Antibody Fv designs against a Spirochaetota cell division protein

The target is a cell division protein from Spirochaetota, possibly just one domain of it: MSNYFIEDKDKINTVLETETELEGELFFKTSLKIKGKFRGTIRTQGLLYVEKDAEVEADIIAKDLVISGIVKGNVLTTNKIEIEATGKLYGDIKTYKLKIADGVFFDGNCEMLSQDELEKLIQTENLKPNP

The starting Fv, with heavy (H:) and light (L:) chains each numbered sequentially and target residues left unprefixed, is: VH: QVQLVQSGAEVKKPGASVKVSCKASGYIFDNHNISWVRQAPGQGLEWMGVIQLGFKPKYAQKLQGRVTMTTDTSTSTAYMELRSLRSDDTAVYYCARAIAHTFEVWGQGTTVTVSS VL: DIQMTQSPSSLSASVGDRVTITCRASEDSKWYRSWYQQKPGKAPKLLIYADSKLQTGVPSRFSGSGSGTDFTLTISSLQPEDFATYYCQQFGRGSTFGQGTKLEIK

Predicted complex (target, then binder):
């Protein structure tokens, strides 16, 4: 029996380490952990993990999102979002399921939607970043 | 290259409405915010609001109730409509693409003149 | 909303001078700050983002610094093309611009 709210939380394909600073549009299909700084937009079909000392200033579309660091921007997940005790979120949430630990800072609005509604929202957007 | 091209100048009477368009090209429209900023003659910049597809627009408190921001993803166009116009709404209206609320790319501006 | 106060409101300076423009926010929103340049009849142009990073194509004579509620724009050696109006900006519950600083030739 899994003890994780997000089952693949420990199965990370790529890590941006603490000294990494990136700016731009980030697209990936699998899991990514950010330990450093990122500014821009993020879109994934998989898991994004924002680690405790990370600073992410981006609008995010993901399947699953774990926040232990700082996120500034609006977040849409088609499945789950978990904000761990050190997490800070400045922005609005749309998700199917939400877990917020004690001690979290959250400044924004949260709207809970069905997975079908969430999928429709991302399908009315351009899902292909480049030809 | 990223471009924002706005509709042309407008002259309106008090009480009317104006709808300014902002057509985007050179980037993935749905992945970015569009903010609207206006500037009255001889005055500073005044933020009006921001829209991102999938989220409710956020408007400056001063304009709440009079402004509506929308997008049309099929034409990559953002719209700002300001209703119940007054003479002090005379301004140049800009759209801008934002990343993390920093306005990197600006439209050329649309002059709206409100006079009787 | 967060109030942004620029100092000075206007400034006369000569080519080659070092100029500092200050911006104070009524509270620290924890968001990054930015600076814009605007010339008459033109849209604003981004100079500095994320407190201190230069936008692409902006000369290195421009720099930004600061923390908390106080931050500055510095032009290390004025050029003729730098005479313009400068705005600071910060996001809180909406975006807020300072009132502007007009930089004029002496």

Every structure and binding effect described here is a computational prediction rather than a measurement.

With phenylalanine in place of H:Asn31, tyrosine in place of H:His32 and isoleucine in place of L:Tyr32, predicted affinity for the target goes up. In CDR-H1, the asparagine touched only Phe27, whereas the phenylalanine also covers Glu25, Thr41 and Arg43. H:Tyr32 keeps the histidine's hydrogen bond to Glu25 and adds packing on Thr41. In CDR-L1, the isoleucine gives up a hydrogen bond to Glu55 but lies against Lys72 as well as Glu57. Broader packing probably helps, though the edits share the credit. This mutant becomes the running best.

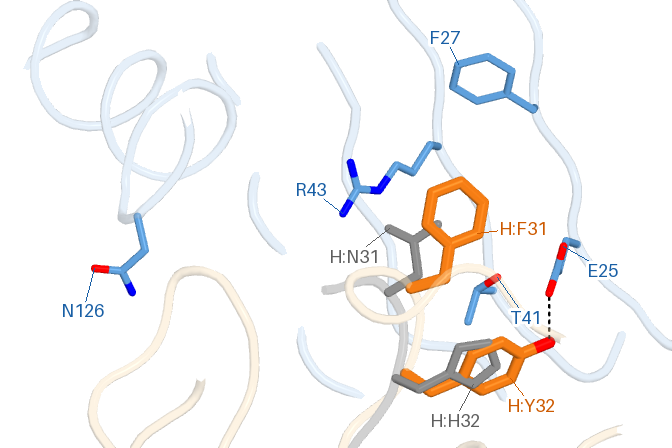
Phenylalanine in place of H:Asn31 and tyrosine in place of H:His32 near Glu25, Phe27, Thr41 and Arg43, with old side chains gray, new ones orange and target residues blue. These views use one predicted model apiece and draw its polar contacts as dashes; a bond that most other predictions lack is treated as absent in the text.

According to the structural model, phenylalanine in place of H:Tyr32, together with tyrosine in place of H:Phe55, greatly decreases binding. The mutant has no reliable pose, so we have only the old contacts to go on. One edit removes the hydroxyl that probably bonds to Glu25. The other adds a hydroxyl to a CDR-H2 ring nestled against Asn74, Leu76, Asp92 and Lys94. Either could be responsible, and neither is kept.

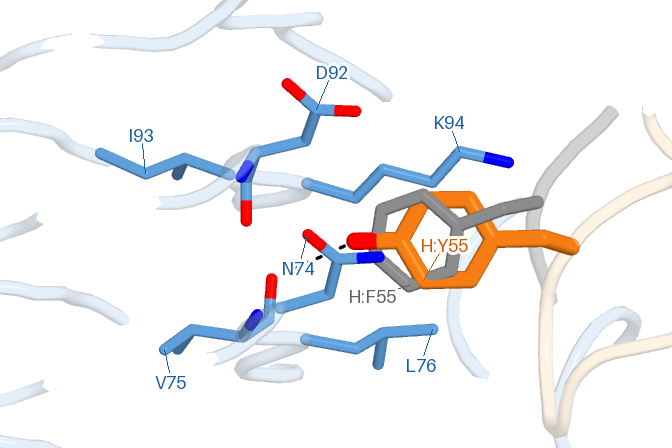
Tyrosine in place of H:Phe55, with Asn74, Val75, Leu76, Asp92, Ile93 and Lys94.

According to the prediction, proline in place of L:Ala50 and isoleucine in place of L:Lys53 make the binder much worse at holding the target. It cannot be placed with confidence. Both CDR-L2 residues only grazed the target, around Glu57, so contacts explain little. Proline may strain the loop, or the lysine's charge may matter near Glu55 and Glu57. The running best stands.

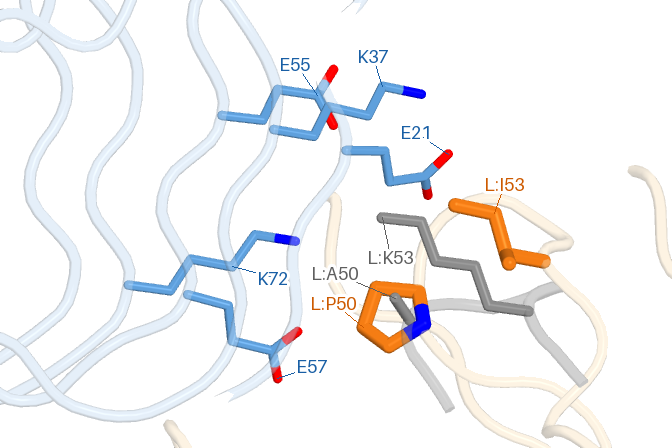
Proline in place of L:Ala50 and isoleucine in place of L:Lys53, near Glu21, Lys37, Glu55, Glu57 and Lys72.

The predicted summary for asparagine in place of H:Gln52, with glycine in place of both H:Phe55 and L:Trp31, is a large setback. No dependable pose emerges. The glutamine was hydrogen bonded to Asp59 and Asn74, which a shorter amide may not reach. The tryptophan rested on Tyr90 and Gly91 and bonded to Asp107. Removing it along with the H:Phe55 ring presumably strips away much of the packing, and the mutant is dropped.

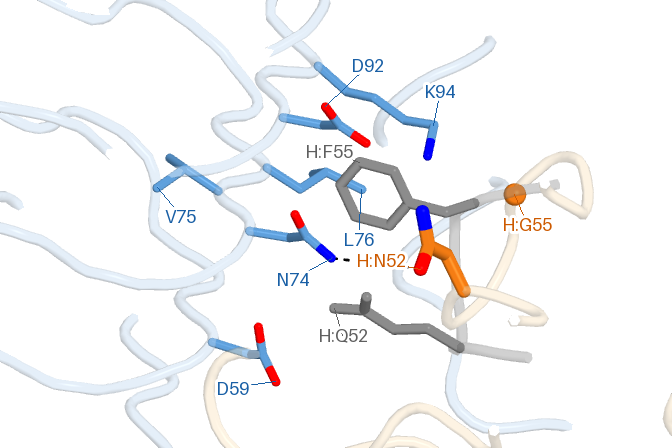
Asparagine in place of H:Gln52 and glycine in place of H:Phe55, with Asp59, Asn74, Leu76, Asp92 and Lys94.

With leucine in place of both H:Gly54 and H:Phe55, and tyrosine in place of L:Lys30, computed affinity falls sharply. Here too the pose is uncertain. The glycine's backbone bonded to Lys94 and Glu125, while the lysine bonded to Lys72 through its backbone and leaned on Tyr90. Branched leucine may be a poor substitute for the flat ring at H:55, but the effects cannot be separated. None of the edits goes forward.

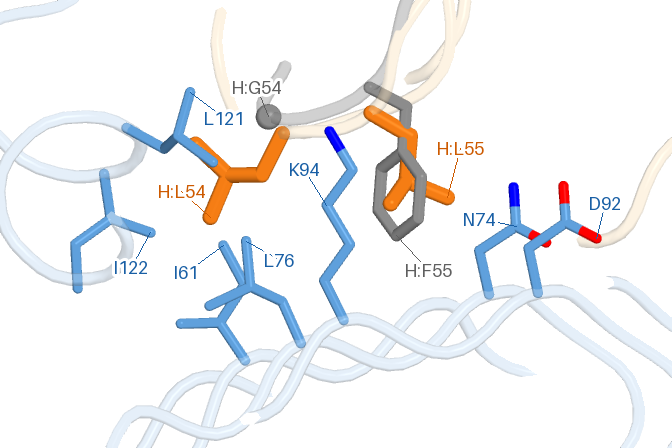
Leucine in place of H:Gly54 and H:Phe55, laid onto the earlier pose beside Ile61, Leu76, Lys94, Leu121 and Ile122.

In the model, threonine in place of H:Ile28 leaves binding essentially unaffected. Either side chain merely brushes Glu25, so this CDR-H1 position seems too peripheral for polarity to matter. The isoleucine stays.

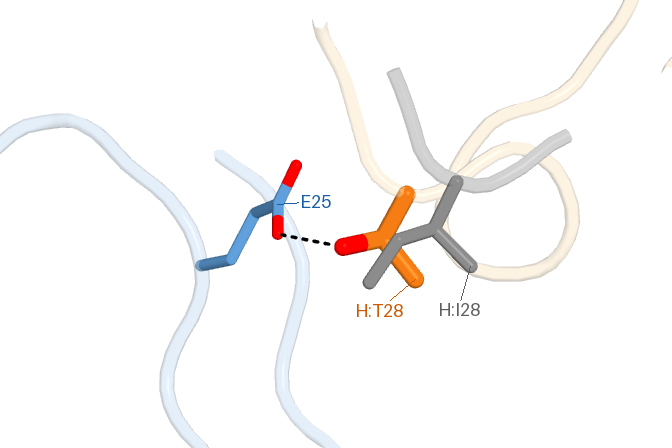
Threonine in place of H:Ile28, near Glu25.

Phenylalanine in place of H:His101 is predicted to make the binder better at holding the target. The histidine, in CDR-H3, made only glancing contact with Gly73, Asn74 and Tyr90. The phenylalanine settles onto Lys72, Gly73 and Asn74, and L:Trp31 gains a backbone hydrogen bond to Lys72. Glycine leaves the target's backbone exposed, which probably suits a larger, less polar ring. This single edit joins the running best.

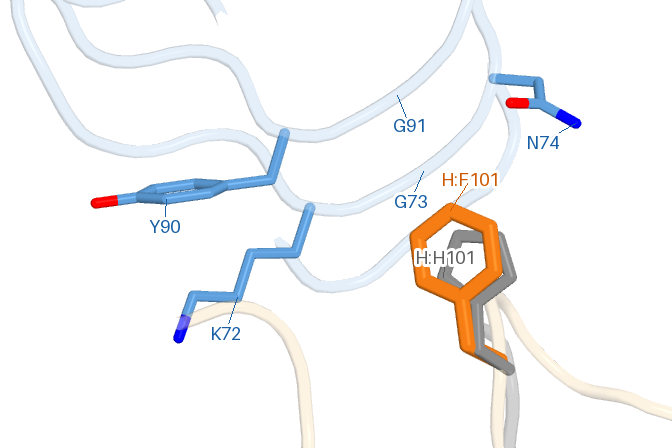
Phenylalanine in place of H:His101, with Lys72, Gly73, Asn74, Tyr90 and Gly91.

For alanine in place of H:Asn33, the computed verdict is a neutral change. This CDR-H1 position loses its hydrogen bond to Asp59 and keeps no steady contact. However, H:Gln52 picks up a bond to the same aspartate, which may compensate. The asparagine is retained.

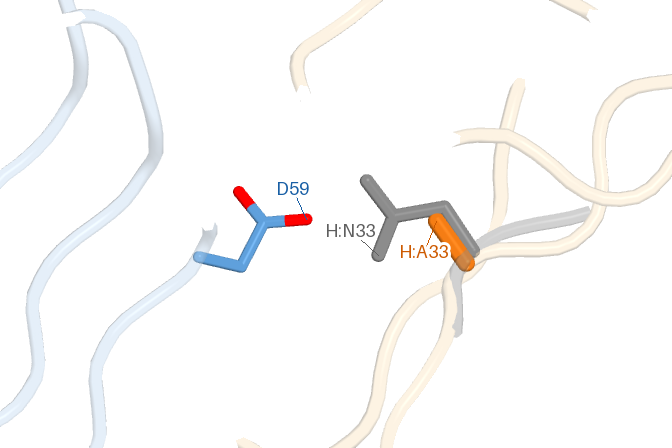
Alanine in place of H:Asn33, near Asp59.

With tyrosine in place of H:Lys58 and arginine in place of L:Tyr49, predicted affinity goes down. The CDR-H2 lysine had a salt bridge to Asp92, and the tyrosine finds no lasting partner. At framework position L:49, arginine still packs on Arg39 and gains a salt bridge to Glu57, but it also puts a positive charge beside Arg39. The lost bridge and the repulsion plausibly outweigh the gain, and the running best is unchanged.

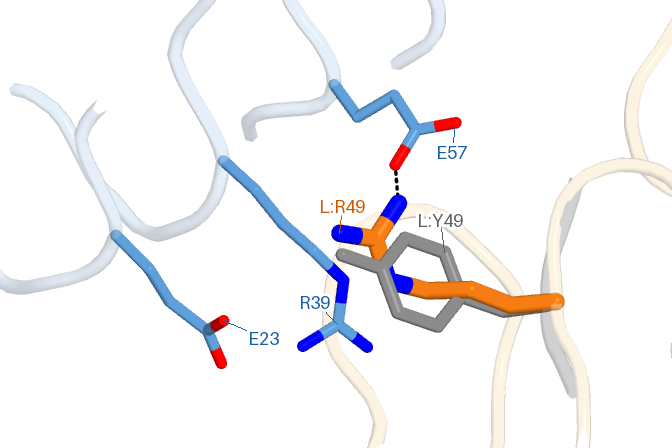
Arginine in place of L:Tyr49, with Glu23, Arg39 and Glu57.

According to the structural model, tyrosine in place of both H:Gly54 and L:Lys30 greatly increases binding. H:Tyr54 preserves the backbone bond to Lys94 and reaches a hydrophobic patch formed by Ile61, Leu76 and the helical residues Leu121 and Ile122. Next door, H:Phe55 gains contact with Ile93. L:Tyr30 loses the lysine's backbone bond to Lys72 and hardly meets Tyr90. The contacts thus point to H:Tyr54, although this mutant does not isolate it. Both edits enter the running best.

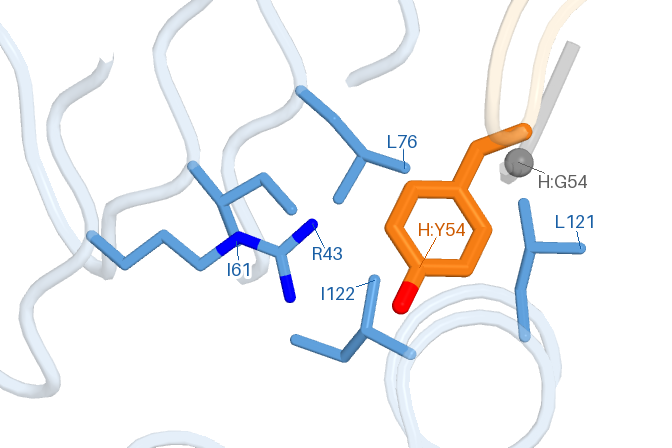
Tyrosine in place of H:Gly54, with Arg43, Ile61, Leu76, Leu121 and Ile122.

According to the prediction, leucine in place of both H:Tyr54 and H:Phe55, with aspartate in place of L:Trp31, makes the binder far worse at holding the target. H:Leu54 touches Ile61 and Glu125 but misses the rest of the patch, and H:Leu55 retains only Lys94. L:Asp31 keeps the backbone bond to Lys72 but loses the tryptophan's packing on Tyr90, Gly91, Asp107 and Gly108. The salt bridge from L:Arg93 to Asp107 also goes. Smaller side chains apparently cannot cover what the rings did, and the mutant is set aside.

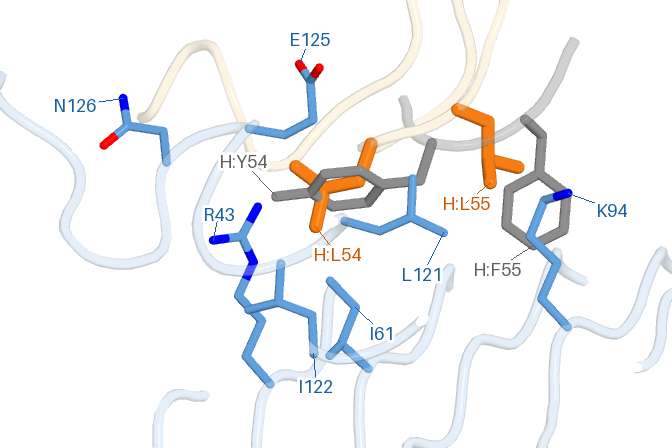
Leucine in place of H:Tyr54 and H:Phe55, with Ile61, Lys94, Leu121, Ile122 and Glu125.

The predicted summary for lysine in place of H:Phe31, valine in place of H:Phe55 and glutamine in place of L:Tyr49 is a major setback. The Fv adopts a different pose. H:Lys31 now bonds through its backbone to Asn109, H:Val55 lies on Glu57 and Lys72, and L:Gln49 bonds to Lys94 and Glu111. All are far from their former partners, suggesting that these rings together helped fix the orientation. The edits are discarded.

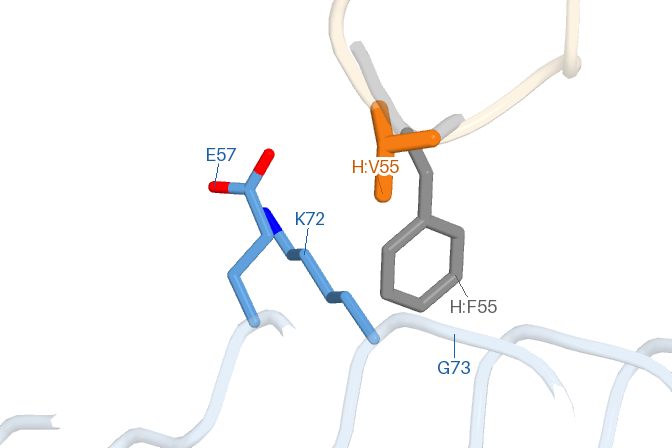
Valine in place of H:Phe55, with the old binder laid onto the new pose near Glu57, Lys72 and Gly73.

With serine in place of H:Phe31 and glycine in place of H:Tyr54, modelled affinity drops. Serine keeps Thr41 but loses Glu25 and Arg43. Glycine keeps the backbone bond to Lys94 but vacates the hydrophobic patch, and H:Phe55 loses Val75 and Ile93. Reduced packing is the likely cause, so both rings stay.

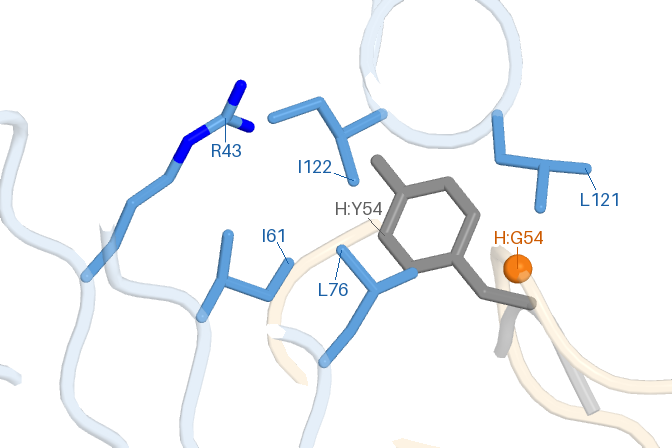
Glycine in place of H:Tyr54, with Arg43, Ile61, Leu76, Leu121 and Ile122.

In the model, aspartate in place of H:Tyr54 greatly decreases binding. It keeps the backbone bond and even forms a salt bridge with Arg43, but the packing on Ile61, Leu76, Leu121 and Ile122 disappears. This edit stands alone, so the position itself clearly matters. The penalty exceeds that of the preceding glycine mutant, perhaps because a charge is costly beside nonpolar surface. The tyrosine remains.

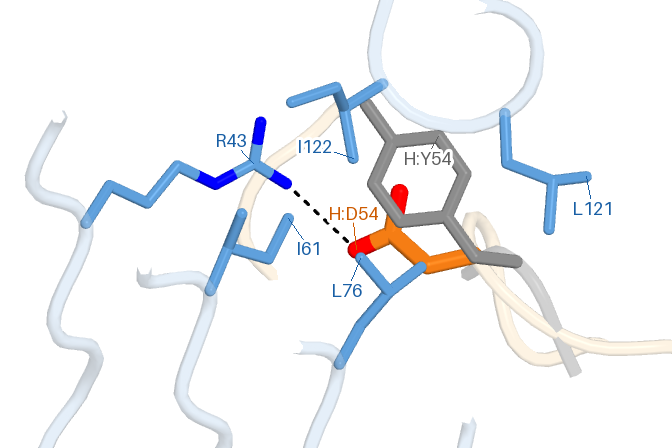
Aspartate in place of H:Tyr54, with Arg43, Ile61, Leu76, Leu121 and Ile122.

Arginine in place of L:Lys53 is predicted to make the binder no better or worse at holding the target. In the running best, the lysine now bridges to Glu55 and Glu57. Arginine pairs with Glu21 instead and comes close to the like charge of Lys37. Either cation seems able to find an acidic partner here, and the lysine is kept.

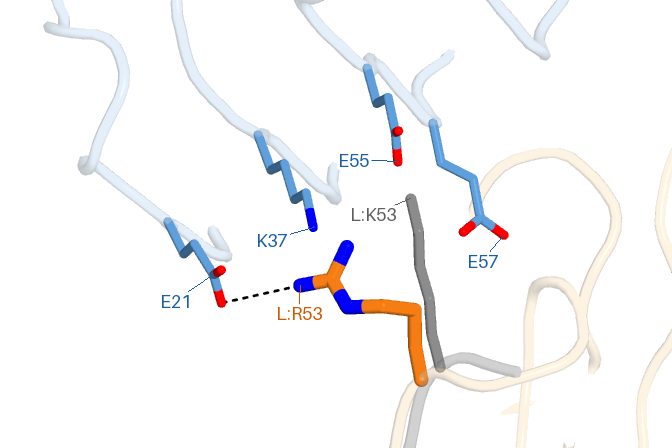
Arginine in place of L:Lys53, with Glu21, Lys37, Glu55 and Glu57.

For asparagine in place of H:Phe55 and tryptophan in place of L:Gln55, the computed verdict is a large setback. The small amide only skims Asn74 and Lys94, and H:Tyr54 loses its backbone bond. In CDR-L2, tryptophan forfeits the glutamine's hydrogen bond to Arg39 and scarcely contacts the target. H:Thr102 loses its bond to Arg39 too. Both regions seem to loosen, and neither edit is kept.

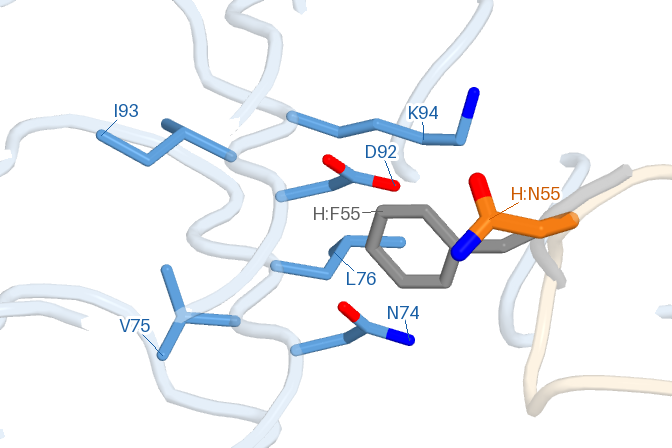
Asparagine in place of H:Phe55, with Asn74, Val75, Leu76, Asp92, Ile93 and Lys94.

The best design overall carries H:Phe31, H:Tyr32, H:Tyr54, H:Phe101, L:Tyr30 and L:Ile32. It is predicted to bind far better than the starting Fv, with a confidently modelled interface: VH: QVQLVQSGAEVKKPGASVKVSCKASGYIFDFYNISWVRQAPGQGLEWMGVIQLYFKPKYAQKLQGRVTMTTDTSTSTAYMELRSLRSDDTAVYYCARAIAFTFEVWGQGTTVTVSS VL: DIQMTQSPSSLSASVGDRVTITCRASEDSYWIRSWYQQKPGKAPKLLIYADSKLQTGVPSRFSGSGSGTDFTLTISSLQPEDFATYYCQQFGRGSTFGQGTKLEIK

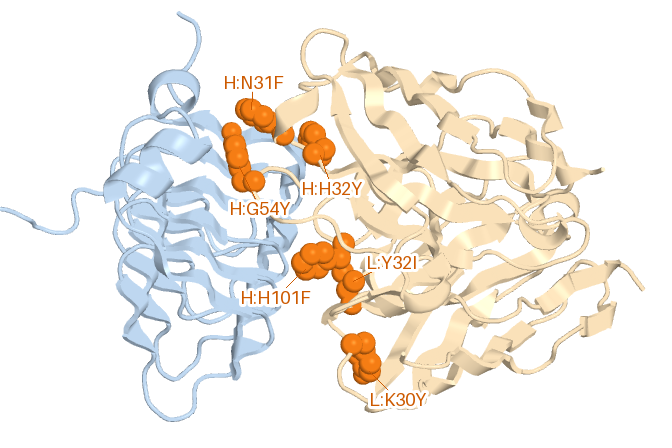
The final complex, with the target pale blue, the binder pale orange and side chains that differ from the start as orange spheres.

For this target, the predictions favor aromatic rings laid across its strands. The best-supported choices, each tested by a single edit, are tyrosine at H:54, on the patch of Ile61, Leu76, Leu121 and Ile122, and phenylalanine at H:101, over Lys72 and Gly73. They also favor phenylalanine at H:55, between the Asn74 to Leu76 and Asp92 to Lys94 stretches, and tryptophan at L:31, by Tyr90 and Asp107. Every mutant replacing either fares far worse, though always with other edits present. Rings at H:31 and H:32 appear to suit the surface around Glu25 and Thr41.

Around this core, the favored design pairs positive side chains with the target's acids: H:Lys58 with Asp92, L:Arg93 with Asp107, and L:Lys53, where arginine does as well, with Glu55 and Glu57. Arg39 is met by neutral partners, H:Thr102, L:Tyr49 and L:Gln55, while H:28 and H:33 tolerate the smaller residues tried. The predictions argue against shrinking the central rings, putting an acid at H:54 and, more tentatively, placing a positive charge beside Arg39. In these mutants, a new salt bridge does not make up for lost hydrophobic packing.